# Reading an antibody interface with the toxin RelE

The target is the addiction module toxin RelE from Pseudomonadota, possibly a single domain of it: MKVFWTRDAQQDRLDIWEYLASENPGAAAHMDILFSTTAARLRSFPMMGKPGRIPGTRELIPHESYRLVYQIEADVLWVLALVHTSRMWPPLGDDQRHQQ

The starting binder is an antibody Fv: VH: QVQLVESGGGVVRPGRSLRLSCAASGFTISNYKMNWVRQAPGKGLEWVAYINARWGTAYYRDSVKGRFTISRDDSKNTLYLQMNSLRTEDTAVYYCARGIDSPTINLWDQGAMEVWGLGTTVTVSS VL: DIVMTQSPLSLSVTPGEPASISCRSSQSLLTVAGEIALDWYLQKPGHSPQLLIYLASKRASGVPDRFSGSGSGTEYTLKISRVEAEDVGVYYCMQGARIPLTFGQGTKLEIK

Here is the predicted structure of the unmutated complex.
């Protein structure tokens, strides 16, 4: 199974690194290794995540703070997003209206 | 029949806030990447932000991170740009723009903006 | 950030003659999916931008076939085989391969 990261997922990964590194560069490095290790496991075990909240996607939690969203299309697995678990997912609903 | 209509522009002093709206018709906004692009008077185009289709994660240019928030309300089929701590360099016409929708992931990784609104003018001056 | 550099910055063309606009990127625009994330837009005077070409070479819906795009690596070209009066405006290239998305500085096309 080939595993690819979308442009958006690559940016999510960079944004998480920049956020963590502002306080602790070592924590940022460890988190990024965890994301890469999880993606490597998905090559062998593409179904290890659960069905996602958005139809056609799957999700797993490589760390209690982050959700990895992915989709399998033919023989390719796409990592679509890395989202902080404290955020609403999908990020829709009444709370978004009140924040605006 | 596909249309985008921006509103909420105006004249404000530095440090104030504005919220731009972009009402979409003829399509479901959550199926597309939605962008804000701005153009300062006499200048070129500058991408500001987009919100991802379906899962709705947001991405920004560095100069607006922490000040601007892109969001959408799917029940109203409307895109928003909340602009806080406005600066004179934010003065521009702001366009909302719909990305090319793709059910295939290989087109997901491109930034093409197929449908554009007419723009709304934001002026930030002392 | 990927810097997009257009040349020329302006050109005057006799109606019926060809025109060519180049765009250089500071990095490759190849996506993971193997596509080239380069677009071309036209902004006519007093109007919003409109998409002409996406993925380096694909014409957007309703765009006349006198417009064509080509290129690879870091060099891209928009060609107009036969310029018409309605083609007047500012042409922008844009890359979608990396966030932030970035435009070239624009090329103004005028009729002689």

HC and LC denote the binder's heavy and light chains, each numbered sequentially along the sequence shown. All complexes here are computer models, so every contact and outcome is predicted rather than measured.

The site has two chemical faces. A target helix presents the charged and polar residues Arg7, Asp8, Gln11, Asp12 and Asp15, which are met at the start by binder residues including HC Lys33, Tyr50, Asn52, Tyr59 and Lys65. The target's strands and loops offer a more hydrophobic surface. There, HC Trp55 rests against target Ile54, Leu80 and Trp89, while LC Val32 lies against target Phe4 and Trp78.

Each step is compared with the baseline, the best design up to that point.

## Step 1: LC G96N

LC G96N comes out behind the starting design in the prediction. LC Gly96, in CDR-L3, hydrogen-bonds to target Arg7 through its backbone. Asparagine has the same backbone groups, but its side chain may crowd the loop or change its shape. The variant cannot be placed reliably on the target, so this remains an inference.

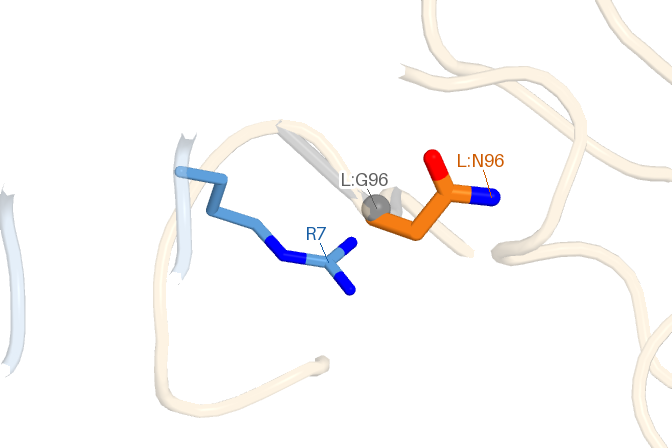
LC G96N is overlaid on the baseline pose near target Arg7, with the old side chain in gray, the new one in orange and target residues in blue. The close-ups each come from a single predicted structure, whose polar contacts are dashed; the discussion ignores those that don't recur across predictions.

## Step 2: HC Y50M

With HC Y50M, the design underperforms in silico. HC Tyr50, in CDR-H2, lies against target Arg7 and Asp8 and hydrogen-bonds to both. Methionine offers hydrophobic bulk without the hydroxyl or the flat ring. The model gives no dependable arrangement for the variant, but losing those polar bonds is a plausible cost.

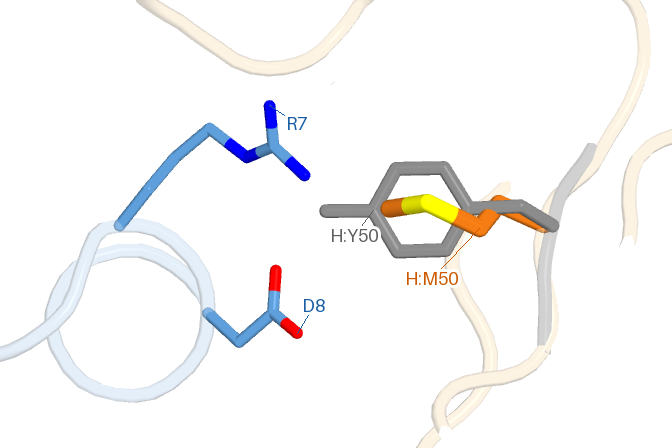
HC Y50M is superimposed on the baseline pose beside target Arg7 and Asp8.

## Step 3: LC G96L

LC G96L makes the design less likely to bind, by the model. Its placement is uncertain, leaving the fate of the backbone bond to target Arg7 unknown. Polar asparagine and nonpolar leucine both fall behind glycine, which suggests a limit on space or loop geometry more than a preference about polarity.

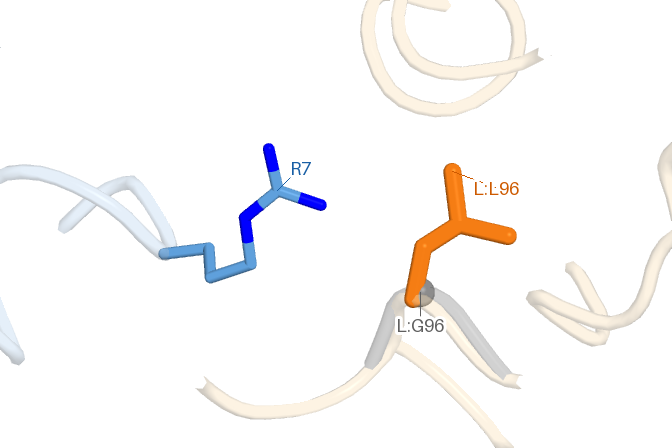
LC G96L is laid over the baseline pose next to target Arg7.

## Step 4: HC N52V

HC N52V is inferior by the score. In CDR-H2, HC Asn52 hydrogen-bonds to target Asp8, a natural pairing of an amide with a carboxylate. Valine's side chain cannot donate that bond and may leave the charge poorly satisfied, although no trustworthy structure is available to confirm it.

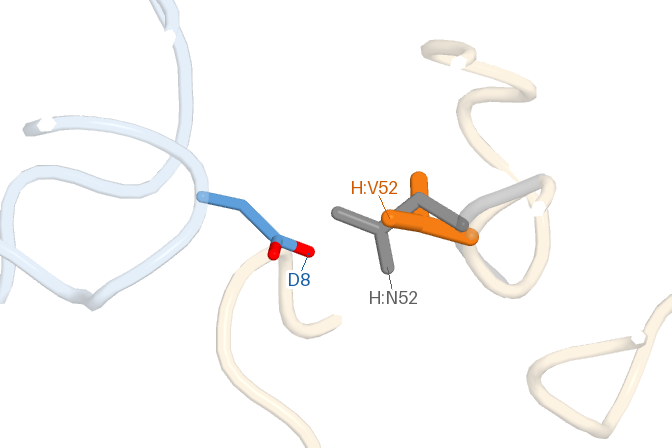
HC N52V appears on the baseline pose with target Asp8.

## Step 5: HC W55L + LC G96S

HC W55L + LC G96S comes out ahead in the prediction, and both edits enter the baseline. HC Leu55, in CDR-H2, touches target Ile54, Leu80 and Trp89, as the larger tryptophan does in the starting design. LC Ser96 keeps the backbone bond to target Arg7, so a small side chain appears to fit there. Elsewhere, HC Thr57 gains contact with target Trp89, and HC Lys33 loses its salt bridge to target Asp8.

Leucine may let the loop settle more comfortably on the hydrophobic patch. Because the edits arrive together, however, neither can take the credit alone.

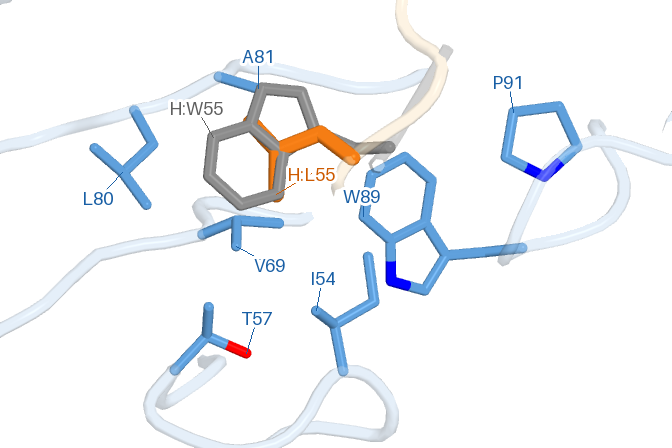
HC W55L is shown among target residues including Ile54, Leu80 and Trp89.

## Step 6: HC D109Y

HC D109Y is predicted to destabilize the complex greatly. In the current baseline, HC Asp109 of CDR-H3 only grazes target Thr6, Arg7 and Trp78, and the variant has no reliable pose. Such light contacts do not explain so large a loss. A small acid may suit the space near positive Arg7 better than a bulky neutral ring.

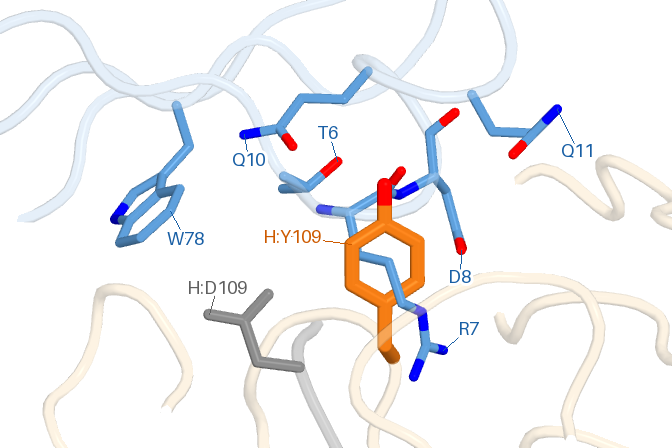
HC D109Y is overlaid on the baseline pose near target Thr6, Arg7, Asp8 and Trp78.

## Step 7: HC K33E + LC R98W

HC K33E + LC R98W falls far behind in the prediction. HC Lys33, in CDR-H1, sits near the like charge of target Arg7, which LC Arg98 of CDR-L3 just brushes. Glutamate might seem a better neighbor for arginine, but target Asp8 is also close and could repel it. Tryptophan, meanwhile, adds bulk and removes a positive charge. With two edits and no settled structure, the loss cannot be assigned to either.

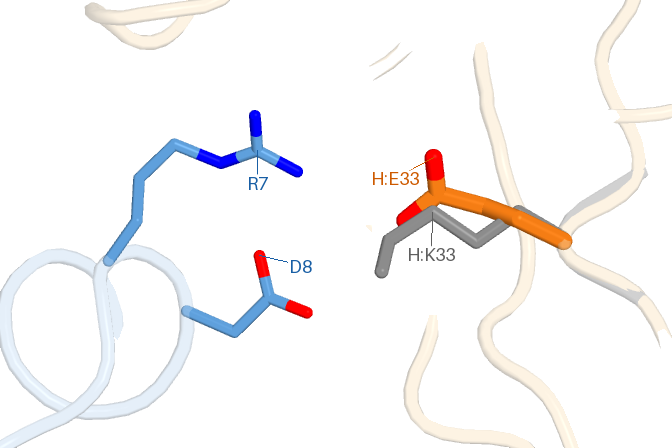
HC K33E is placed on the baseline pose beside target Arg7 and Asp8.

## Step 8: HC N52K + LC V32L

The pair HC N52K + LC V32L underperforms in silico. HC Lys52 still touches target Asp8, but its hydrogen bond goes to the backbone of target Leu80. In CDR-L1, LC Leu32 meets target Gln10 in place of valine's partners, Phe4 and Trp78.

The whole binder shifts. HC Tyr50 loses its hold on target Arg7, and HC Asp109 approaches the like charge of target Asp8. These costs may outweigh the relief of separating HC Lys33 from Arg7, along with new contacts from HC Asn106 to target Trp78 and LC Thr31 to target Arg7.

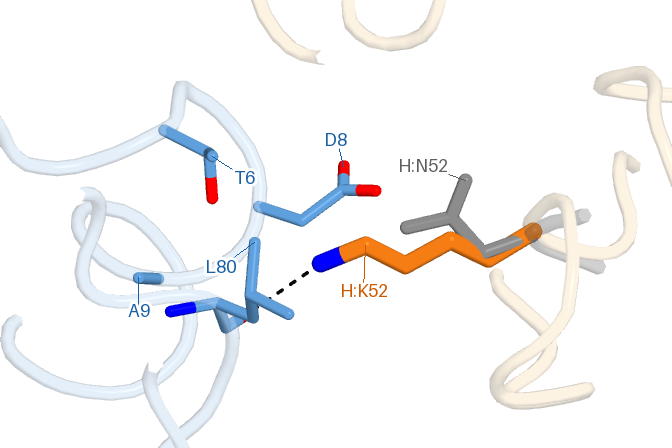
HC N52K is shown with target Thr6, Asp8, Ala9 and Leu80.

## Step 9: HC Y50R

HC Y50R leaves the design much less likely to bind, by the model. Neutral tyrosine can hydrogen-bond to both target Arg7 and Asp8, whereas arginine would attract one and repel the other. The new geometry is unresolved. Taken with the methionine result, this suggests that the position needs tyrosine's combination of ring and hydroxyl.

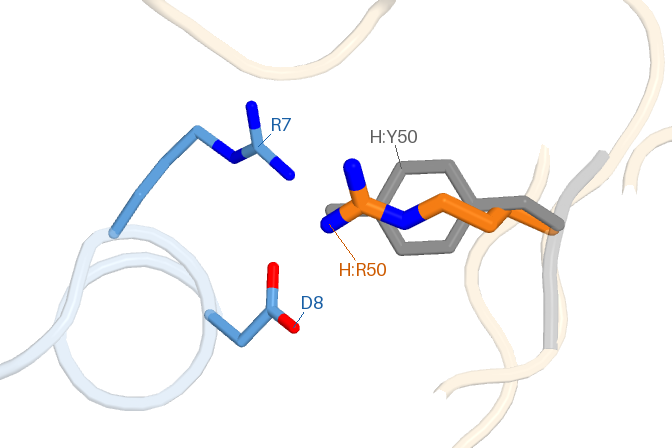
HC Y50R is superimposed on the baseline pose with target Arg7 and Asp8.

## Step 10: HC L55E

HC L55E is far inferior by the score. Leucine sits against target Ile54, Leu80 and Trp89, while the glutamate variant finds no convincing placement. Burying a carboxylate on this patch would strip away its water without supplying a countercharge, a likely reason for the loss.

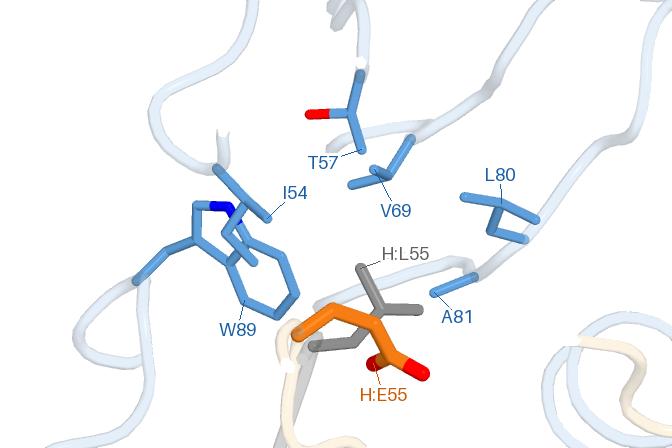
HC L55E is laid onto the baseline pose near target Ile54, Leu80 and Trp89.

## Step 11: LC R98Y

LC R98Y underperforms by a wide margin in silico. LC Arg98 makes only glancing contact with target Arg7, and the variant's position is uncertain, so the contacts offer no explanation. Arginine may support the shape of CDR-L3 or the overall charge balance. The result also cautions against blaming step 7 on HC K33E alone.

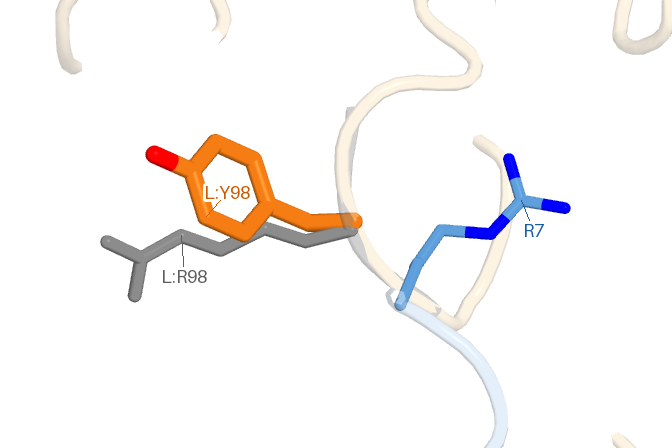
LC R98Y appears on the baseline pose beside target Arg7.

## Step 12: HC L55F

HC L55F is predicted to destabilize the complex substantially. Phenylalanine retains leucine's contacts with target Ile54, Leu80 and Trp89 and adds target Thr57. Elsewhere, though, the framework residue HC Lys65 loses its salt bridge to target Asp15. The rigid ring may alter how the binder sits, but the contacts explain the large drop only in part. Touching more residues need not mean a better fit.

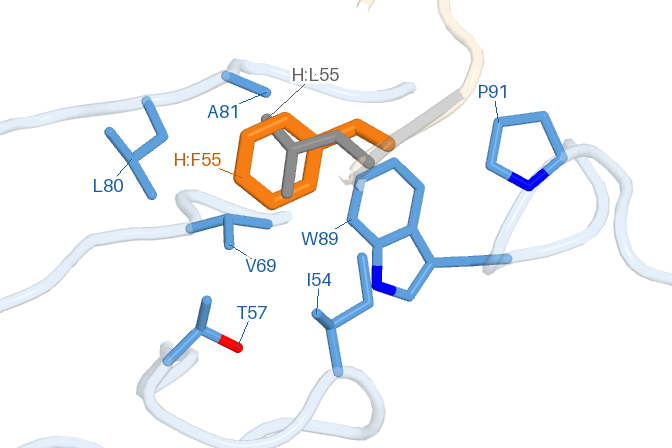
HC L55F is shown with target residues including Ile54, Thr57, Leu80 and Trp89.

## Step 13: HC L55V + LC R98Y

HC L55V + LC R98Y comes out far behind in the prediction. No dependable pose emerges. Valine may be too short to cover target Ile54, Leu80 and Trp89 as leucine does. However, LC R98Y, near target Arg7, already causes a large loss by itself, so this step says little about valine.

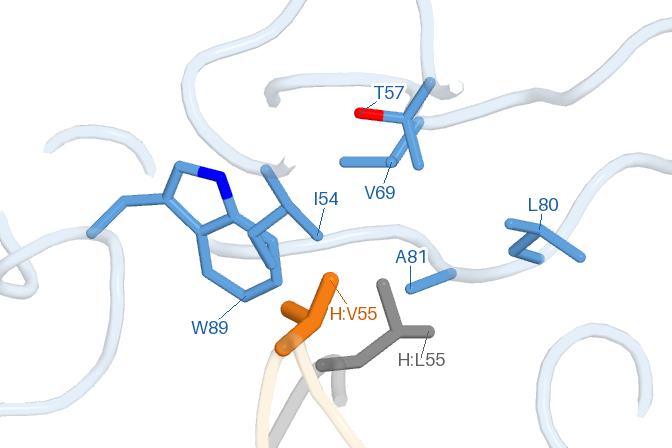
HC L55V is overlaid on the baseline pose near target Ile54, Leu80 and Trp89.

## Step 14: HC R54F

By the model, HC R54F makes binding much less likely. In the baseline, HC Arg54 of CDR-H2 hydrogen-bonds to target Gln71. Phenylalanine has neither arginine's charge nor its side-chain donors, and nearby hydrophobic residues apparently do not compensate. The variant's own contacts are too uncertain to interpret.

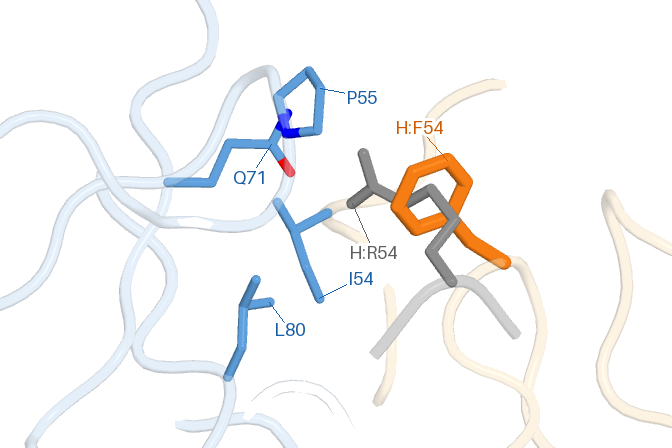
HC R54F is shown with target Ile54, Pro55, Gln71 and Leu80.

## Step 15: HC N52D

HC N52D is greatly inferior by the score. Aspartate is nearly the same shape as asparagine, but it replaces a hydrogen-bond donor facing target Asp8 with a negative charge. Repulsion is a reasonable inference, although the model cannot settle on a complex. As with valine, the side chain loses its ability to donate a bond to Asp8.

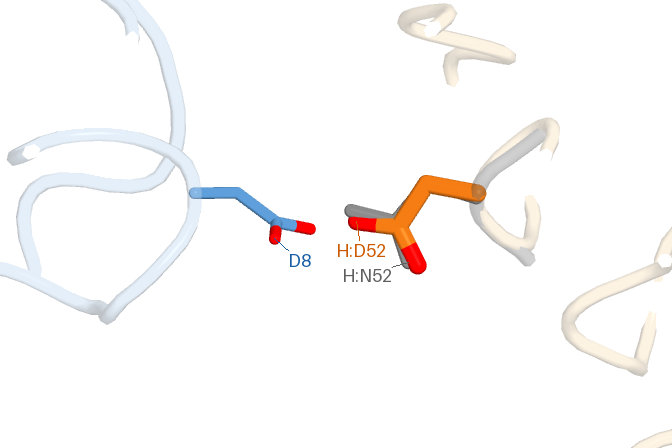
HC N52D is placed on the baseline pose next to target Asp8.

## Step 16: HC R54Q

With HC R54Q, the design underperforms severely in silico. Glutamine could in principle replace arginine's hydrogen bond to target Gln71, yet the variant has no well-defined placement. Since phenylalanine also fares poorly, arginine's reach or positive charge may matter beyond simple polarity.

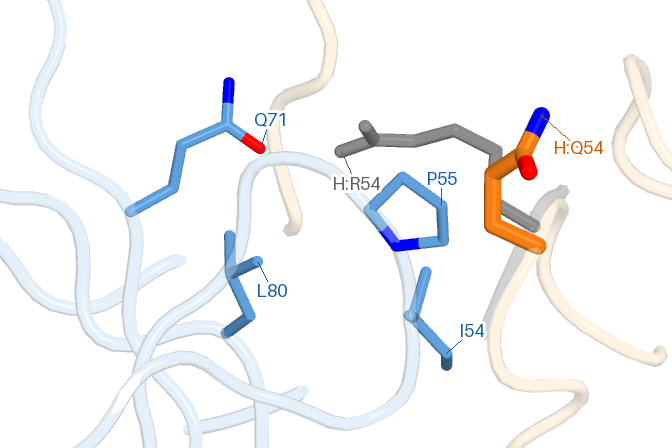
HC R54Q is laid over the baseline pose with target Ile54, Pro55, Gln71 and Leu80.

## Step 17: LC V32E

LC V32E is predicted to stabilize the complex and joins the baseline. Valine contacts target Phe4 and Trp78. Glutamate gives up Trp78, stays against Phe4 and adds a hydrogen bond to the backbone of target Trp5. Its methylene groups can lie along an aromatic ring while its carboxylate accepts a bond from the strand, which probably repays the lost contact.

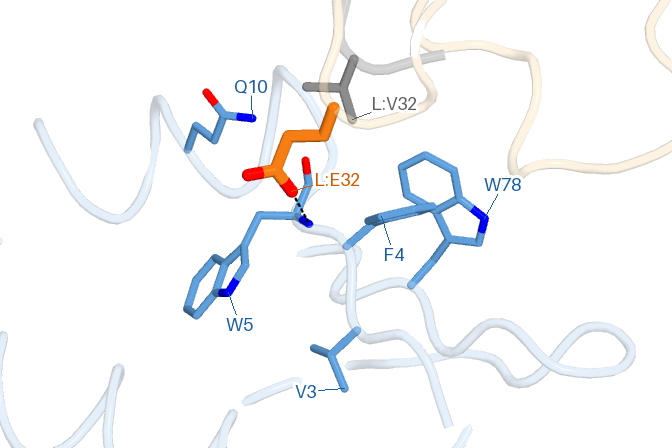
LC V32E is shown with target residues including Phe4, Trp5 and Trp78.

## Step 18: HC N106E

HC N106E outperforms the updated baseline in silico and is kept. HC Asn106, in CDR-H3, rests against target Trp78, whereas glutamate only skims Trp78 and Glu73. These local contacts do not explain the gain, especially with another acid nearby. The salt bridge between HC Lys33 and target Asp8 returns, however, so the benefit may be indirect.

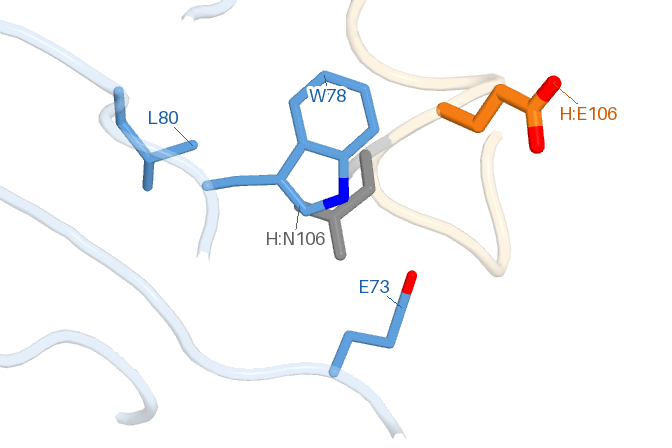
HC N106E is shown beside target Glu73, Trp78 and Leu80.

## The resulting design

The best design overall carries HC W55L + HC N106E + LC V32E + LC G96S. It comes out far ahead of the start in the prediction, and its interface is modeled with confidence.

Its sequence is: VH: QVQLVESGGGVVRPGRSLRLSCAASGFTISNYKMNWVRQAPGKGLEWVAYINARLGTAYYRDSVKGRFTISRDDSKNTLYLQMNSLRTEDTAVYYCARGIDSPTIELWDQGAMEVWGLGTTVTVSS VL: DIVMTQSPLSLSVTPGEPASISCRSSQSLLTEAGEIALDWYLQKPGHSPQLLIYLASKRASGVPDRFSGSGSGTEYTLKISRVEAEDVGVYYCMQSARIPLTFGQGTKLEIK

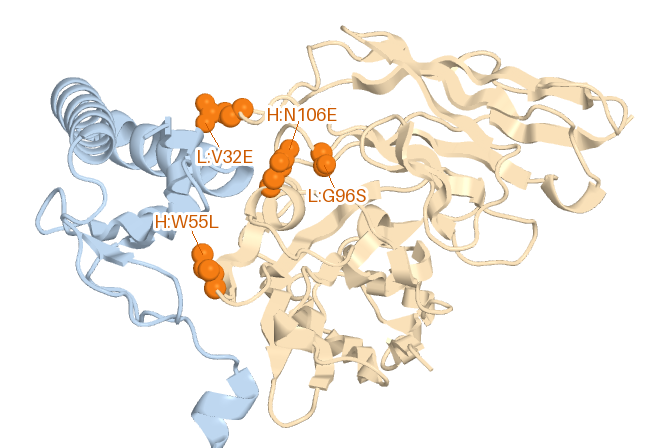
The whole final complex shows the target in pale blue and the binder in pale orange, with side chains that differ from the start as orange spheres.

## What this target wants from a binder

At target Arg7 and Asp8, the predictions favor neutral hydrogen-bonding partners: tyrosine at HC 50 and asparagine at HC 52. Both nonpolar and charged replacements fall behind. HC Lys33 and Asp109 also engage this pair, and a small residue at LC 96, serine or glycine, bonds to Arg7 through its backbone. Farther along the helix, HC Tyr59 bonds to target Asp12 and HC Lys65 pairs with target Asp15.

On the patch formed by target Ile54, Leu80 and Trp89, the models favor leucine at HC 55 and strongly disfavor glutamate or phenylalanine. Beside it, they prefer arginine at HC 54, reaching target Gln71. Glutamate is favored at LC 32, where it finds the target's backbone, and at HC 106, for less clear reasons.

The predictions also argue against larger side chains at LC 96 and aromatic replacements for HC Asp109 or LC Arg98. A residue with only light contacts in a model is not necessarily free to change.